The target is a transcriptional regulator, or possibly one domain of it: MLGEVCRQFRIANHIKLREIEGNPNIKTLSGFEMGVNLSSKHFMKYVRYALEHNLYNDLTMRIADGVSKGEVE

The starting binder is a 125-residue nanobody: QVQLVESGGGSVQAGGSLRLSCAASGNIDDIFAMGWFRQGPGKEREGVASIMVFVNLPYYTDSVKGRFTISQDNAKNTIYLQMNSLKPEDTAMYFCAGSVTVGLRLLRPELYDYWGRGTQVTVSS

Predicted structure:
Amino acid sequence: MLGEVCRQFRIANHIKLREIEGNPNIKTLSGFEMGVNLSSKHFMKYVRYALEHNLYNDLTMRIADGVSKGEVE
Amino acid sequence: QVQLVESGGGSVQAGGSLRLSCAASGNIDDIFAMGWFRQGPGKEREGVASIMVFVNLPYYTDSVKGRFTISQDNAKNTIYLQMNSLKPEDTAMYFCAGSVTVGLRLLRPELYDYWGRGTQVTVSS
């Protein structure tokens, strides 16, 4: 699930949810990571963060790995 | 709503090339992924190539790797499928698809919310 890929990216880089989410309420972003919310708008927050913090290659490699594993199953 | 319009289909001899285009219009800002699917006579619709638009990440079914290339032009909201070294087995109706729902299974039709009418590709031996 893409949300779990984004979660692992965040945890591995020691990033808090509020650093990705630009507002005090982080529940919807947590729902995205758990696969409850499948909105592309939340995914874009991870992409923007990764670009701004020189983590884009790390994020995109994790996504590519997830896509390869997802299509096998 | 999102509208998808394919073009570029036709007939070619085996070994030939075609380039398909799919233009997206409407409420396109939230499109997560776009892709190409094909359906041959008596077969299920199968994923051919898809691209995760926000990160420009393509993914291909095994039978087209090295022969087909998916790409995007974000200024025109258009994706392309360059189809080289075509085989009779590539004969199918080709459909453009788009998703505003996130997922990792980019070649699964169930990911995609919007579909074009299709364009026919016929490869003769």

The site is largely helical. It offers hydrophobic side chains such as target L2, F43, M44, I63 and V67, along with a loop carrying L38 and the acidic residues E71 and E73. Residues are numbered sequentially along each chain, and all mutations are in the binder. However believable they seem, the structures and binding effects described here are computed, not measured.

Q: The starting design is the current lead. Its CDR3 residue V102 touches target L2, F32, L38 and S40 and shares a backbone hydrogen bond with L38. What does V102Y do?

A: The mutant is far inferior by the score, so valine stays. Tyrosine cannot be placed with confidence, leaving its contacts unknown, but the ring is probably too large for this space.

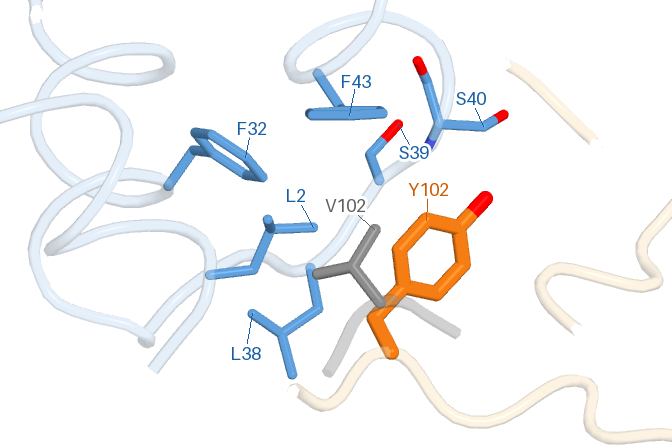
V102Y is shown near target L2, F32, L38 and S40, with the old side chain gray, the new one orange and target residues blue. In every panel, a dashed line is a polar contact in that particular model; the text goes by what most predictions agree on, which may be fewer bonds.

Q: Binder R105 in CDR3 rests against target G70 and forms a salt bridge with E73. How does R105K fare?

A: It is computed to be unfavorable and is dropped. Lysine keeps the charge but only grazes target G70, E71 and E73, perhaps because it lacks arginine's reach.

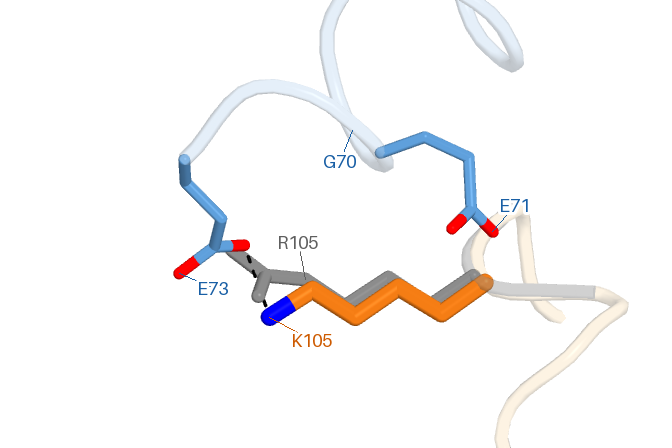
R105K is shown with target G70, E71 and E73.

Q: In CDR2, F54 lies against target S40, F43 and M44. What follows from F54I?

A: This design is superior by the score and becomes the current lead. Isoleucine keeps the contacts with target F43 and M44 and leaves S40. A smaller hydrophobic group may sit more easily against this helix.

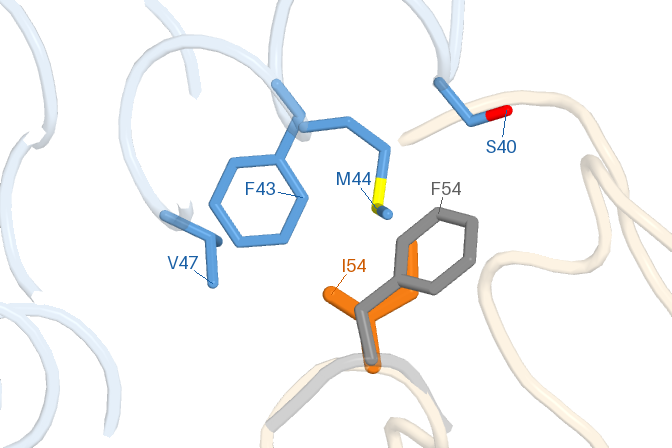
F54I is shown with target S40, F43, M44 and V47.

Q: Binder L104 in CDR3 contacts target M1, L2, G66 and V67. What is the effect of L104F?

A: It is computed to be strongly unfavorable, and leucine stays. The ring adds target V5, and binder V55 gains a hydrogen bond to Y56. However, binder M52 loses target F43, L57 loses A64, and L107 loses its hydrogen bond to E71. The added bulk seems to shift the surrounding interface.

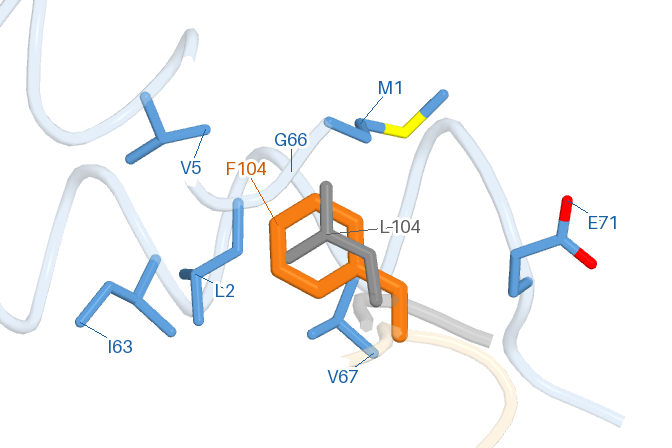
L104F is shown with target M1, L2, V5, G66 and V67.

Q: Binder M52 in CDR2 meets target F43 and I63. How does M52I compare?

A: The mutation is computed to be favorable and joins F54I in the current lead. Isoleucine only brushes target F43, I63 and V67. Binder V55 gains a backbone hydrogen bond to target Y56, while R105 loses its salt bridge. These mixed changes do not clearly explain the gain.

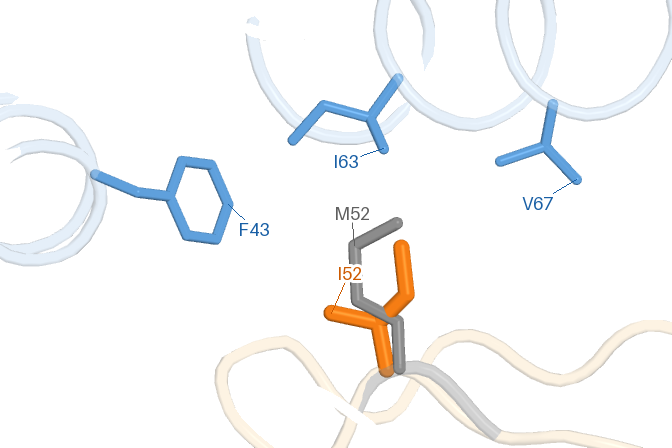
M52I is shown with target F43, I63 and V67.

Q: Binder I52 now skims the target, I54 touches F43, M44 and V47, L57 touches I63 and A64, and R105 touches G70. What comes of I52V/I54P/L57E/R105K?

A: By the score, the combination is far inferior, and it is discarded. V52 reaches target F43, P54 keeps F43 and M44, E57 moves to T60, and K105 makes only faint contact. Binder Y59 and L107 no longer nestle against target E71. Putting a charge where leucine covered a hydrophobic patch is a plausible cost, though this round does not isolate it.

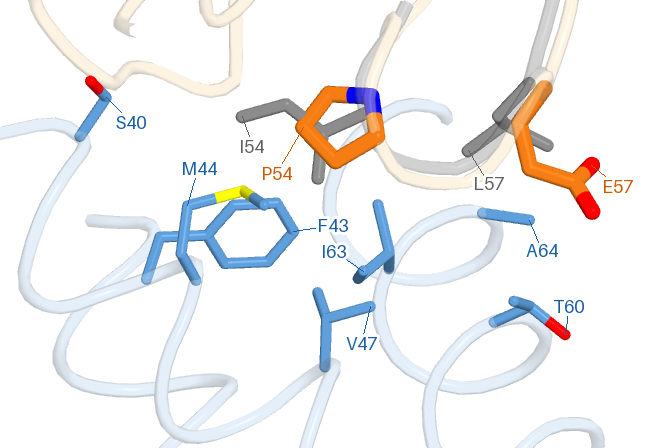
I54P and L57E are shown with target F43, M44, T60, I63 and A64.

Q: With M52I in place, binder L104 still contacts target M1, L2, G66 and V67. What does L104F do in this setting?

A: It is inferior by the score, so the current lead stands. The ring adds target V5 and I63, while binder R105 loses G70. Wider contact apparently does not repay the cost of fitting the ring here.

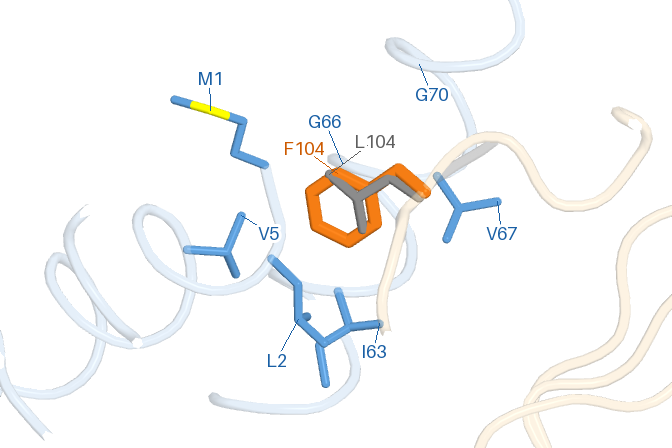
L104F is shown with target L2, V5, I63, V67 and G70.

Q: Binder I54 sits against target F43, M44 and V47. What happens with I54P alone?

A: The score is about the same, and isoleucine stays. Proline gives up target V47 and binder V55 loses F43, but I52 gains F43 and V100 gains a backbone hydrogen bond with S40. These changes may cancel out.

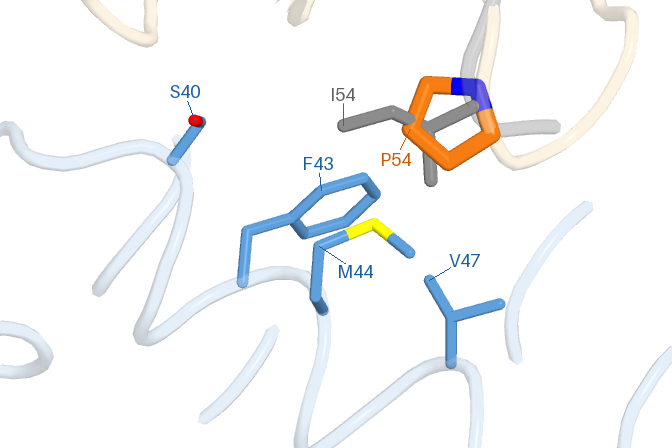
I54P is shown with target S40, F43, M44 and V47.

Q: Binder V100 in CDR3 makes only glancing contact with target L38 and S40. What does V100I bring?

A: It is computed to be roughly neutral and is not kept. Isoleucine touches the same residues just as lightly, so its extra carbon probably has little to engage.

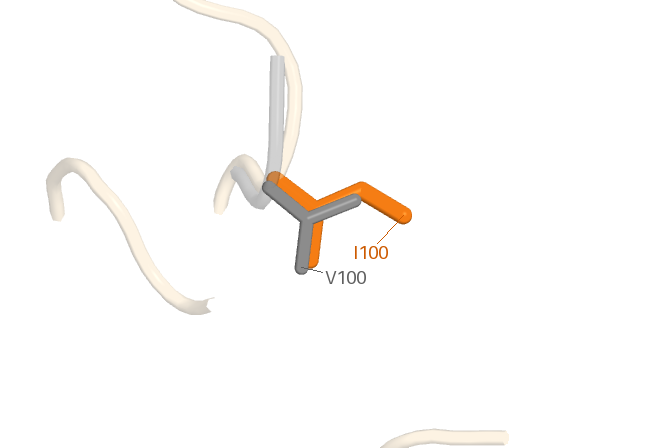
V100I is shown with no target residue close enough to draw.

Q: Binder V55 in CDR2 contacts target F43, V47, Y56 and T60, with a backbone hydrogen bond to Y56. How does V55I fare?

A: The two designs are about level by the score, and valine stays. Isoleucine preserves these interactions and adds target I63, suggesting spare room but little reward for filling it.

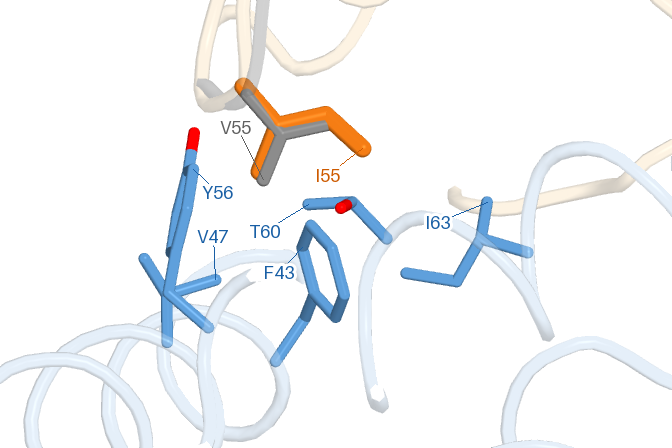
V55I is shown with target F43, V47, Y56, T60 and I63.

Q: Binder I54 still touches target F43, M44 and V47. What is the result of I54W?

A: Tryptophan is computed to be highly unfavorable and is rejected. It retains only target M44, and binder V55 loses F43. Since isoleucine outranks phenylalanine and proline matches isoleucine, this position appears to prefer compact side chains.

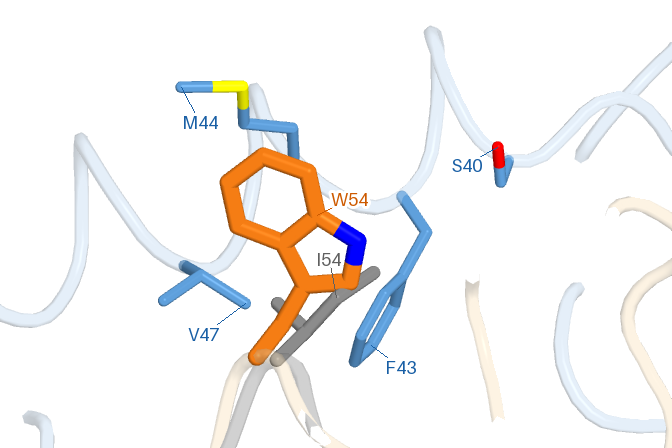
I54W is shown with target S40, F43, M44 and V47.

Q: Binder I28 in CDR1 has no lasting target contact, I52 has only light ones, T101 touches L38, and L104 touches M1, L2, G66 and V67. What about I28T/I52M/T101V/L104F?

A: The set is far inferior by the score and is not carried forward. T28 remains uninvolved, M52 meets target I63, V101 scarcely reaches L38, and F104 adds V5. Binder V55 loses packing with target Y56, R105 loses G70, and L106 loses its hydrogen bond to E71. Earlier rounds cast suspicion on I52M and L104F, but their shares cannot be separated.

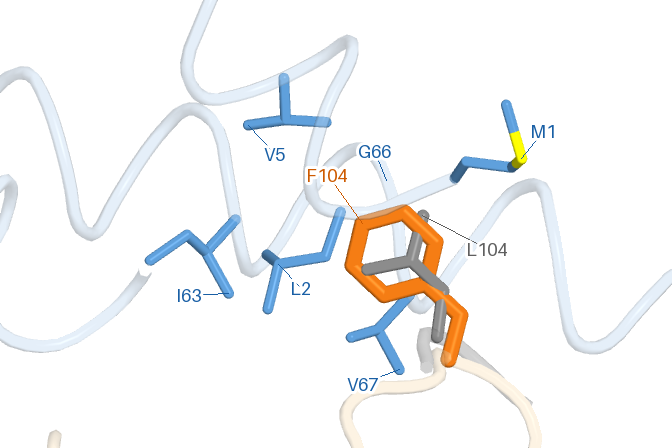
L104F is shown with target M1, L2, V5, I63, G66 and V67.

Q: Binder I54 and V55 cover the patch around target F43 and V47, L104 spans L2 and V67, and L106 touches V67 while its backbone hydrogen-bonds to E71. What does I54P/V55I/L104F/L106I do?

A: The combination is superior by the score, and all four mutations enter the current lead. P54 holds target F43 and M44, I55 adds I63, F104 adds V5 and I63, and I106 keeps leucine's interactions. The backbone of binder V100 also gains hydrogen bonding to target S40. Alone, I54P and V55I are neutral, L104F is unfavorable and L106I is untested. The loops may adjust together to accommodate the ring, but no single mutation can take the credit.

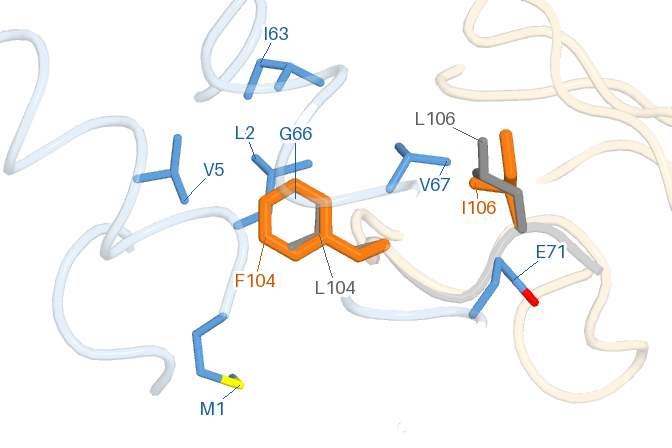
L104F and L106I are shown with target L2, V5, I63, V67 and E71.

Q: Binder Y59 in CDR2 lies along target V67, S68 and E71. How does Y59N compare?

A: The score hardly moves, and tyrosine stays. Asparagine loses target S68 but keeps V67 and E71, and a new hydrogen bond to E71 may make up for the missing ring.

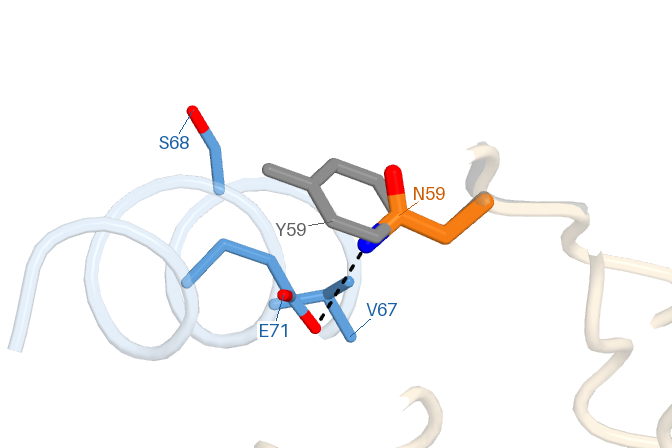
Y59N is shown with target V67, S68 and E71.

Q: Binder I55, L57 and F104 all touch target I63 among their other partners, and L107 touches E71 and hydrogen-bonds to it through the backbone. What follows from I55V/L57N/F104I/L107R?

A: It is computed to be very unfavorable, leaving the current lead unchanged. V55 loses target F43, N57 trades I63 and A64 for a hydrogen bond to the T60 backbone, and I104 loses M1, V5 and I63. R107 swaps the backbone bond to E71 for a salt bridge, and binder V100 loses its bonds to S40. The new polar interactions probably cannot replace the lost hydrophobic cover, though no mutation is isolated.

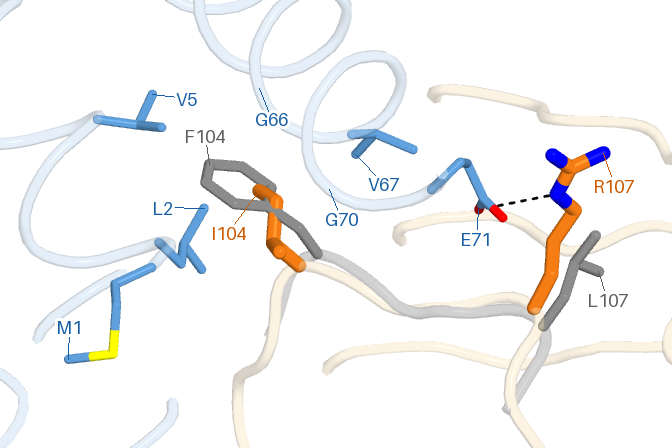
F104I and L107R are shown with target M1, L2, V5, V67 and E71.

Q: The binder's own F32, in CDR1, touches target L2 and F43. What is the effect of F32L?

A: Leucine is far inferior by the score, so phenylalanine stays. L32 keeps target F43 but loses L2, and the backbone hydrogen bonds from binder V100 and V102 to target S40 and L38 disappear. The ring may both cover the target and brace CDR3.

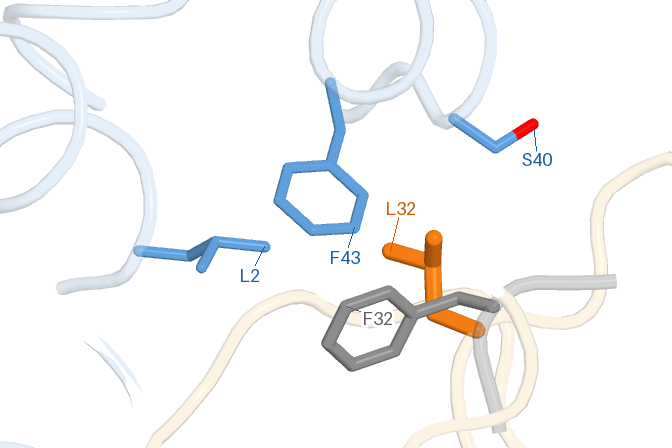
Binder F32L is shown with target L2, S40 and F43.

The best design overall carries M52I/F54P/V55I/L104F/L106I. It is far superior to the start by the score, and its interface is predicted with confidence.

Its sequence is: QVQLVESGGGSVQAGGSLRLSCAASGNIDDIFAMGWFRQGPGKEREGVASIIVPINLPYYTDSVKGRFTISQDNAKNTIYLQMNSLKPEDTAMYFCAGSVTVGFRILRPELYDYWGRGTQVTVSS

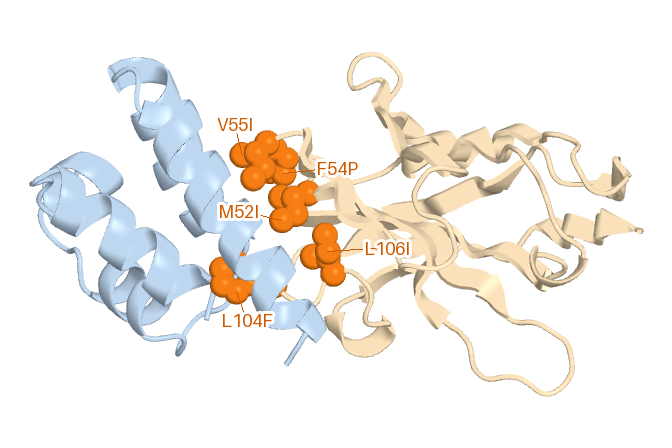
The final complex is shown with the target pale blue, the binder pale orange and the side chains that differ from the start as orange spheres.

Against this target, the predictions favor a closely fitted hydrophobic center. Binder F32 bridges target L2 and F43 with an aromatic ring, and a small V102 sits beside L38. In CDR2, they favor isoleucine over methionine at 52, compact isoleucine or proline at 54, valine or isoleucine at 55, and leucine at 57 over target I63 and A64. Position 104 suits leucine, with phenylalanine favored only in the company of P54, I55 and I106.

Around that center, the modelled interface uses backbone hydrogen bonds from binder D30 and V100 to target S40, V102 to L38, I55 to Y56, and I106 and L107 to E71. Arginine is preferred to lysine at 105, near target E73, while 59 tolerates asparagine and 100 tolerates isoleucine. The predictions argue against large aromatics at 54 or 102, against shrinking binder F32 and, on the weaker evidence of combined mutations, against polar or charged residues at 57.